The target is a HIT domain-containing protein from the Terrabacteria group, possibly a single domain of it.

Target sequence: MSPTIPERIEAARAGANPTVVCRMPSGWVVLCDMQFLSGYCILLSDPPVPSLNDLSRSLRAEYLCDMAIVGDALMEVTGAYRINYAIAGNTDPYLHAHIVPRYLSEPEALRKGLPWSHPKEEMDTILFDAERDRPLMEKLREAIQKRL

Starting minibinder: MAEEVRAALEDPDSADKQPVVVVARIYLLLKHPGGELTPEDRREVAALKAVTAEADPEVARLRVKRLIRDYAEEHGLSREEVKQRVLEALERSS

Here is the predicted structure of the unmutated complex.
């Protein structure tokens, strides 16, 4: 069973979440459990709140700006031509943003769709791997940190 | 208070800062240098204090850096000029 957002945050605070890239003012940047699009990040709001709309105006601006900074860093360190951003929370109802790099190497039929239009088999099997993903995570951490 | 704000501006990476008070004070000095707070500003400061109080001191340092950077970009200033404005406003409010 996958950890909940609060459980992931507690692990990040304890230094025990292997997917953590770095801390930003608004929360934790992590790699998503799924890596069918390499570099797929999530920004976990810390402290956890139910939604973007539960943040005060200033903290909401901070969170949205942090999302964009992660996107800028991803553009720098990957070959992505575009970043997709999505905030939902229907399944795990705590604020988290999907920050998803898109690549020209994706099949043409899929490039115009949402990231989750990729085959379910890819999403279920191309997962985070701490050894494989470490070099990307190190580059991404450095790219984010210089923008802080 | 003034010494803590000055220390945070000169070395935002230092671990010895008073994070909640420093972040809130810098926010106020940048937003309202010497002026009266609106009810909205009071709510925003309270929210900022609450989340900073629960966070590792490193997060407060990151917030200070972000506040300085954002103000500098918005006003076409260097970060050093913004730090100087905060220090000047702090001295006027002392």
């Amino acid at each position: 069973m996958s950890p909940t957002i609060p459980e992931r945050i507690e692990a990040a605070r304890a230094g025990a979440n292997p997917t953590v890239v770095c801390r930003m003012p608004s929360g934790w940047v992590v790699l998503c459990d799924m890596q069918f699009l390499s570099g797929y990040c999530i920004l976990l709001s810390d402290p956890p709140v139910p939604s973007l709309n539960d943040l005060s105006r200033s903290l909401r601006a901070e969170y949205l700006c942090d999302m964009a900074i992660v996107g800028d860093a991803l553009m720098e360190v990957t070959g992505a031509y575009r970043i997709n951003y999505a905030i939902a929370g229907n399944t795990d109802p705590y604020l988290h943003a999907h920050i998803v790099p898109r690549y020209l190497s994706e099949p043409e039929a899929l490039r115009k769709g949402l990231p989750w239009s990729h085959p379910k088999e890819e999403m279920d099997t191309i997962l985070f791997d701490a050894e494989r993903d470490r070099p990307l995570m190190e580059k991404l951490r450095e790219a984010i940190q210089k923008r802080l | 208070m003034a010494e803590e704000v000055r220390a945070a501006l000169e070395d935002p990476d230092s671990a010895d800062k008073q994070p909640v008070v420093v972040v809130a004070r810098i926010y106020l000095l940048l937003k309202h240098p010497g002026g009266e707070l609106t009810p909205e500003d009071r709510r925003e400061v309270a929210a900022l204090k609450a989340v900073t109080a629960e966070a590792d001191p490193e997060v407060a340092r990151l917030r200070v850096k972000r506040l300085i950077r954002d103000y500098a970009e918005e006003h076409g200033l260097s970060r050093e000029e913004v730090k100087q404005r905060v220090l000047e406003a702090l001295e006027r409010s002392s």

Every structure and verdict here is computed, with predictions standing in for measured affinities.

Problem 1. Binder Glu44, in helix 3, hydrogen-bonds to the target's Ser56 and Ser58 and to the backbone of Arg57 and Ser58, while packing against Ser56 and Arg57. What does Glu44 to Lys do?

Solution. It is expected to hurt badly, so the parent stays. The model finds no reliable placement for the binder. Lysine cannot accept hydrogen bonds as a carboxylate does, and it probably also repels the target's Arg57.

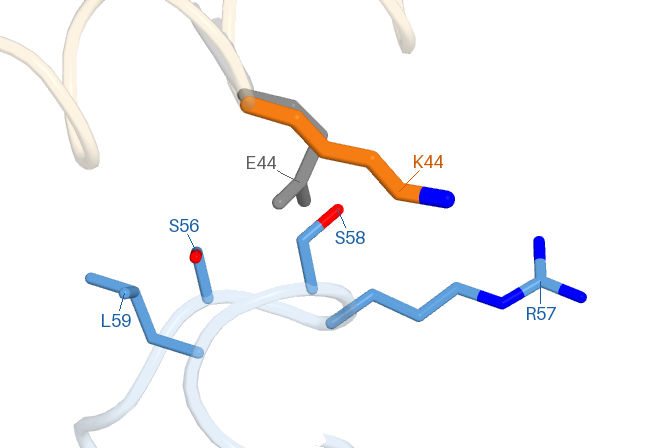
Glu44 to Lys, laid onto the parent's pose near target Ser56, Arg57, Ser58 and Leu59, with the old side chain gray, the new one orange and target residues blue. Here and below, any dashes link polar atoms that lie close in one sampled model; a bond that most other predictions lack is treated as absent in the text.

Problem 2. Binder Val45, also in helix 3, has no consistent contact with the target. How does Val45 to Ala fare?

Solution. The variant is more likely to bind, by the model, and becomes the parent. Ala45 makes no steady contact either, and binder Val59 stops packing against target Pro25. The contacts do not explain the gain, though alanine's strong preference for helices may contribute.

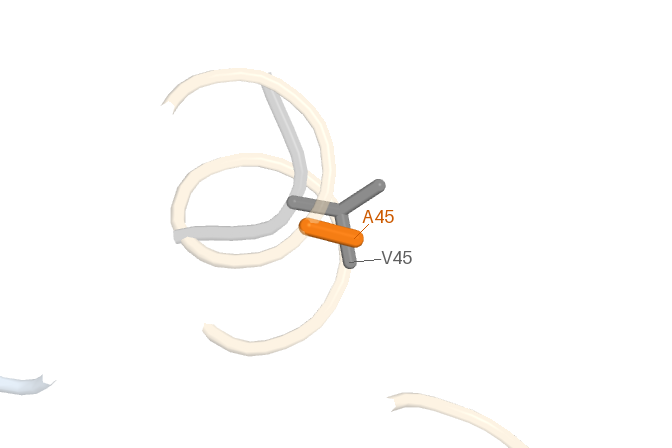
Val45 to Ala, with no target residue close enough to draw.

Problem 3. Binder Ala15 lies in a loop, without lasting target contact. What follows from Ala15 to Leu?

Solution. The change is expected to hurt greatly and is dropped. Leu15 does not engage the target, yet three hydrogen bonds disappear: binder Tyr27 to target Ser58, and binder Glu44 to target Ser56 and the Arg57 backbone. In this parent, the larger side chain may disturb the binder's own packing.

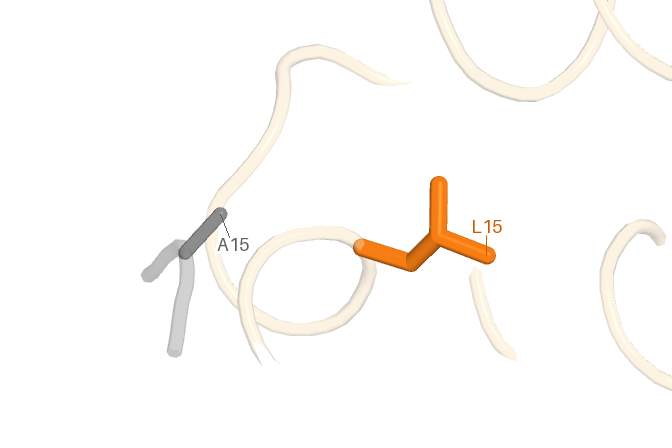
Ala15 to Leu, with the old binder laid onto the new pose and no target residue near enough to show.

Problem 4. Binder Leu87, in helix 5, makes no regular target contact. Does Leu87 to Ile matter?

Solution. The variant is about as likely to bind, by the model, and the parent is retained. Ile87 also stays off the target, and the binder presumably accommodates either of these similar hydrophobic residues.

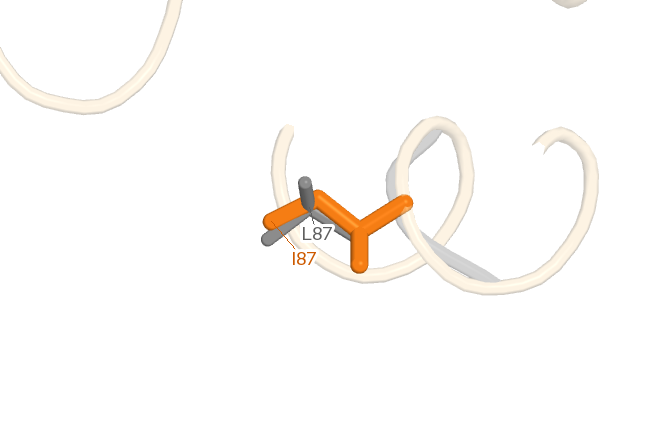
Leu87 to Ile, with no target residue within drawing range.

Problem 5. Binder Asp70 sits in helix 4 and forms no stable contact with the target. What is the effect of Asp70 to Ser?

Solution. This step is expected to help and is carried forward. Ser70 gains no steady contact. Removing a negative charge may suit a helix that faces the target's acidic Glu62 and Asp66, but that is only an inference.

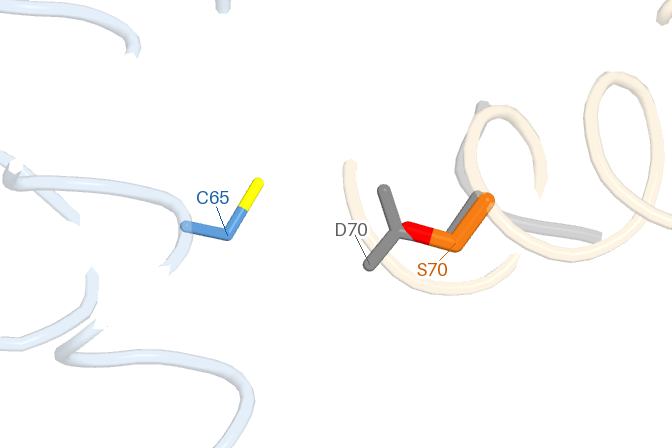
Asp70 to Ser, shown with target Cys65.

Problem 6. The parent now carries Ala45 and Ser70, and its loop residue Ala15 still has no lasting target contact. How does Ala15 to Leu do here?

Solution. Binding is far less likely, by the model, and the change is discarded. No dependable pose emerges, so there are no contacts to explain the loss. The surrounding binder residues may leave too little room for leucine.

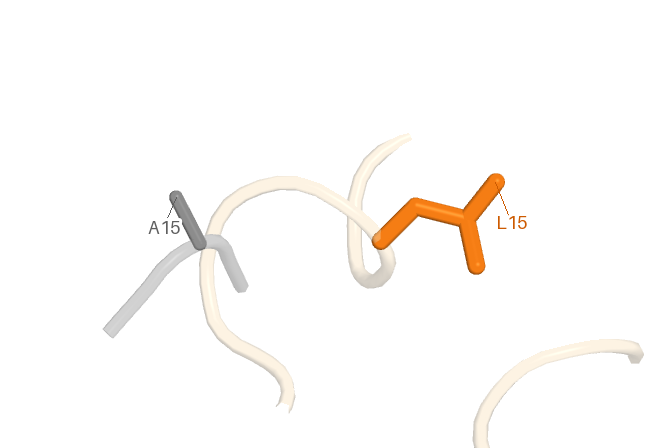
Ala15 to Leu, laid onto the parent's pose, with no target residue close enough to draw.

Problem 7. Binder Ala47, in helix 3, just grazes the target's Ser56 and Leu59. What comes of Ala47 to Met?

Solution. It is expected to hurt, and alanine stays. Met47 does pack against target Leu59, but the added contact brings no net benefit. A long, flexible side chain may crowd the place where helix 3 meets the target.

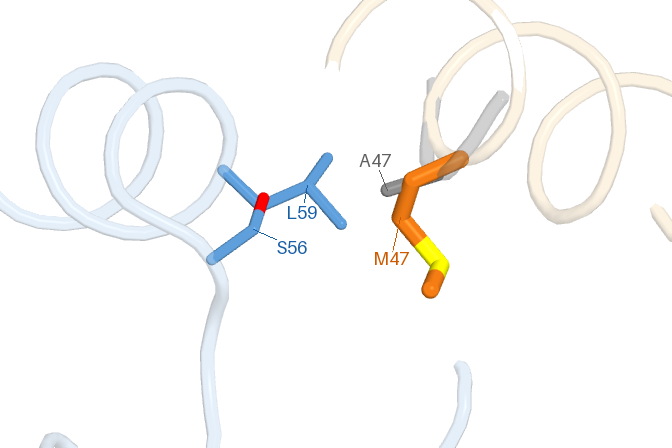
Ala47 to Met beside target Ser56 and Leu59.

Problem 8. Binder Arg63, in helix 4, forms a salt bridge with target Glu62, hydrogen-bonds to the Pro25 backbone and packs against both. It also lies near the target's like-charged Arg23. What does Arg63 to Phe do?

Solution. By the model, this variant is much less likely to bind, so the parent stands. The binder cannot be placed with confidence. Phenylalanine offers neither charge nor a hydrogen-bond donor, a loss that probably outweighs any relief of repulsion from target Arg23.

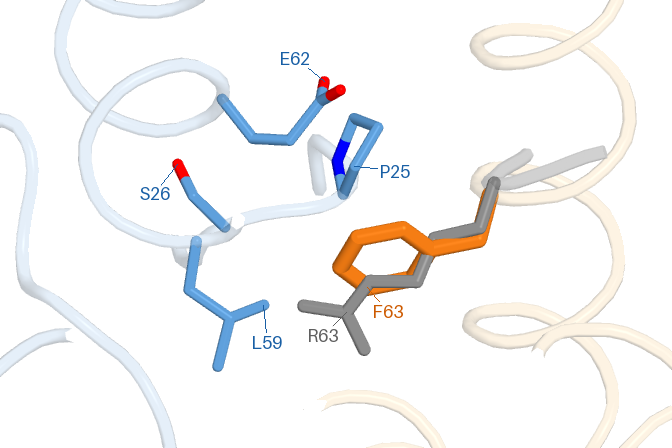
Arg63 to Phe among target Pro25, Ser26, Leu59 and Glu62.

Problem 9. Binder Leu48, in helix 3, rests against target Leu59. How does Leu48 to Pro turn out?

Solution. The change is expected to hurt severely and is not kept. The model settles on no trustworthy complex. Proline gives up leucine's hydrophobic reach and lacks a backbone NH, so it probably distorts the helix that also carries binder Glu40 and Glu44.

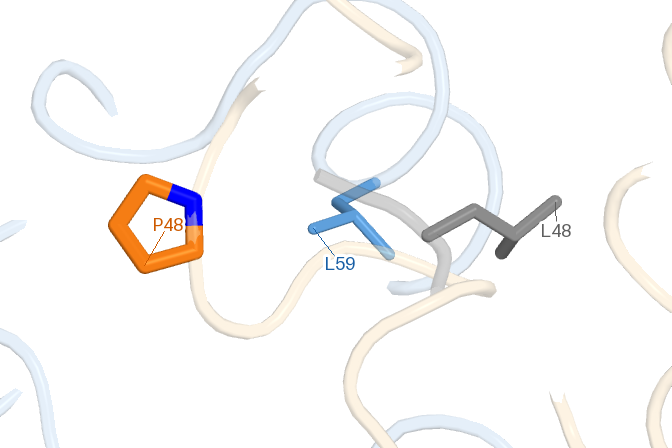
Leu48 to Pro, laid onto the parent's pose next to target Leu59.

Problem 10. Binder Glu40, in helix 3, makes a salt bridge with target Arg57. What happens with Glu40 to Trp?

Solution. The result is less likely to bind, by the model, and glutamate remains. Trp40 packs against target Arg57, but the salt bridge is gone. Aromatic rings can pair well with arginine, yet here an opposite charge seems to be worth more.

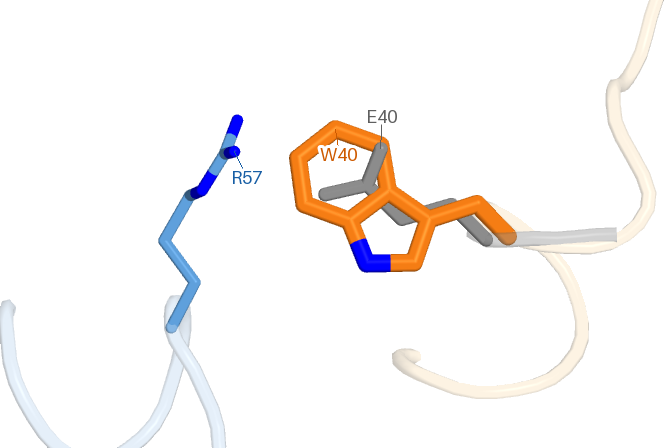
Glu40 to Trp beside target Arg57.

Problem 11. Binder Glu44 still packs and hydrogen-bonds along the target's Ser56 to Ser58 stretch. What is the effect of Glu44 to Gln?

Solution. This step is expected to hurt a great deal, leaving the parent in place. Gln44 packs against target Arg57 and Ser58 but keeps only the hydrogen bond to the Ser58 backbone, and binder Tyr27 loses its own bond to Ser58. Glutamine nearly matches glutamate's shape, so this result and the lysine one suggest that the charged carboxylate is what counts. It suits the exposed backbone NH groups at the start of a target helix.

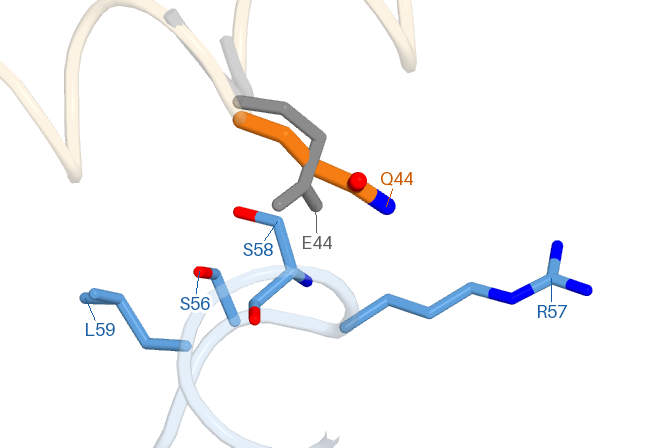
Glu44 to Gln near target Ser56, Arg57, Ser58 and Leu59.

Problem 12. Binder Arg63 retains its salt bridge to target Glu62 and its hydrogen bond to the Pro25 backbone. How does Arg63 to Met fare?

Solution. The model makes binding far less likely, and the change is set aside. No convincing pose is found. Methionine is long and flexible like arginine but, like phenylalanine, cannot replace its polar contacts, which points to the charged tip as the important part.

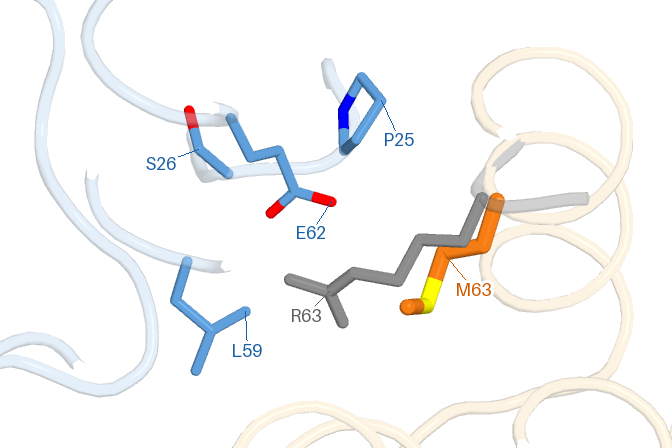
Arg63 to Met, laid onto the parent's pose near target Pro25, Ser26, Leu59 and Glu62.

Problem 13. Binder Val59, in helix 4, packs against target Arg23. What follows from Val59 to Ala?

Solution. The change is expected to hurt, so valine is retained. Ala59 only brushes target Arg23 and Pro25. Binder Glu54 gains packing on target Pro47, and binder Arg69 on target Leu148, but these apparently do not make up for the lost nonpolar bulk.

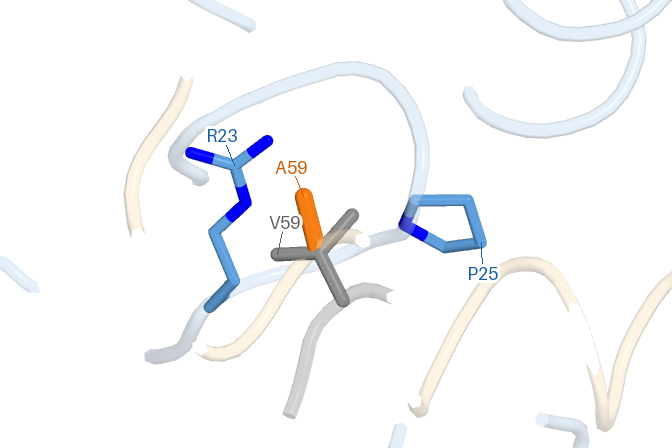
Val59 to Ala beside target Arg23 and Pro25.

Problem 14. Binder Tyr27, in helix 2, hydrogen-bonds to target Ser58. What does Tyr27 to Trp do?

Solution. With tryptophan the binder is less likely to bind, by the model, and the parent holds. Trp27 leans on target Ser58 without making the hydrogen bond. Tyrosine's hydroxyl probably suits this small polar partner better than a larger ring does.

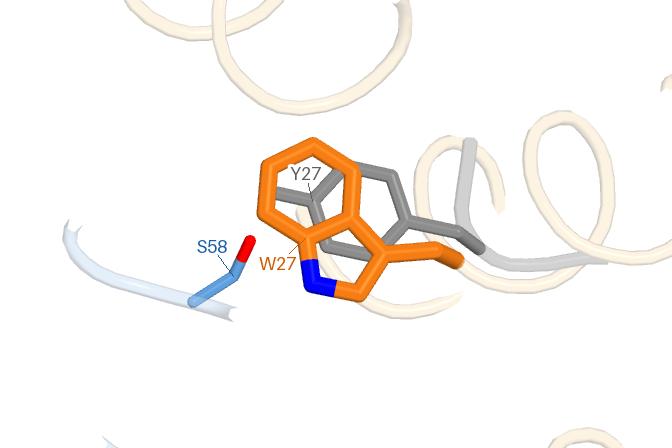
Tyr27 to Trp next to target Ser58.

Problem 15. Binder Val20, in helix 2, has no persistent target contact. What comes of Val20 to Ala?

Solution. It is expected to help, and the variant becomes the parent. Ala20 stays off the target, while binder Glu44 gains packing against target Ser58. The smaller, helix-favoring residue may let the binder's helices settle a little differently.

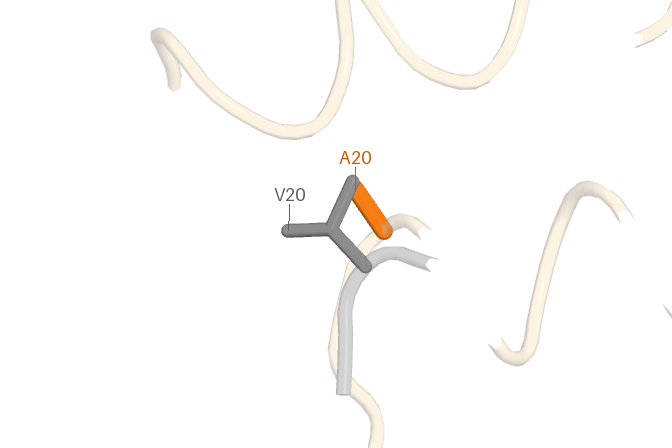
Val20 to Ala, with no target residue near enough to show.

Problem 16. The parent now carries Ala20, Ala45 and Ser70, and its Ala15 remains without steady target contact. How does Ala15 to Leu do here?

Solution. This variant is more likely to bind, by the model, and is kept. Leu15 has no consistent target contact, but binder Leu62 gains packing on target Leu148. This parent differs from that of step 6 only by Val20 to Ala, so the smaller residue may make room for leucine, although the target contacts cannot confirm this.

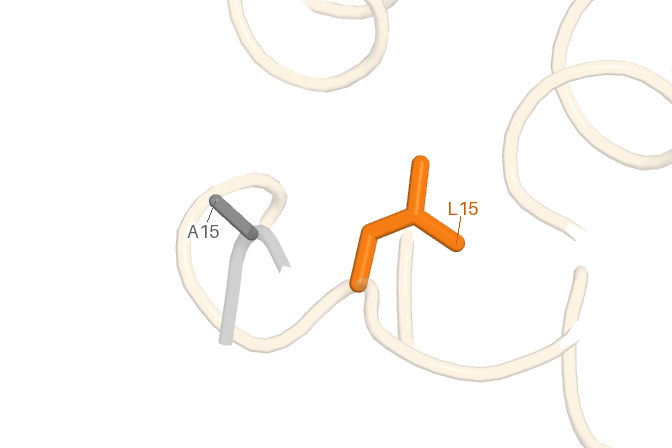
Ala15 to Leu, with no target residue within drawing range.

The best design overall combines Val45 to Ala, Asp70 to Ser, Val20 to Ala and Ala15 to Leu. By the model, it is far more likely to bind than the starting design, and its interface is predicted with confidence.

Final sequence: MAEEVRAALEDPDSLDKQPAVVVARIYLLLKHPGGELTPEDRREAAALKAVTAEADPEVARLRVKRLIRSYAEEHGLSREEVKQRVLEALERSS

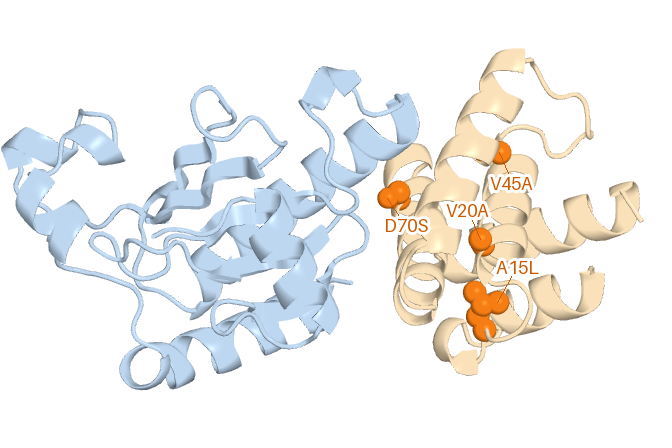
The whole final complex, with the target pale blue, the binder pale orange and the side chains that differ from the start as orange spheres.

The predictions favor a binder with precise polar partners for two patches. At the target's Ser56 to Ser58 stretch, they favor a carboxylate at binder position 44, an acidic residue at 40 for Arg57, and a tyrosine hydroxyl at 27 for Ser58. At target Pro25 and Glu62, they favor arginine at binder position 63. Binder Arg66 also pairs with target Asp66, and binder Arg69 bonds to the target's Leu148 backbone, though neither was varied.

Nonpolar packing surrounds these anchors: binder Val59 on target Arg23 and Pro25, and the untested binder Val51 and Leu62 on target Pro47 and Leu59 and on target Arg23 to Pro25 and Leu148, respectively.

The predictions argue against neutralizing or reversing the anchoring charges, trading polar contacts for bulk, enlarging binder Ala47, shrinking Val59 or putting proline in helix 3. All the predicted gains come from positions without steady target contact, where the favored choices are small residues at 20, 45 and 70, and leucine at 15 only alongside Ala20.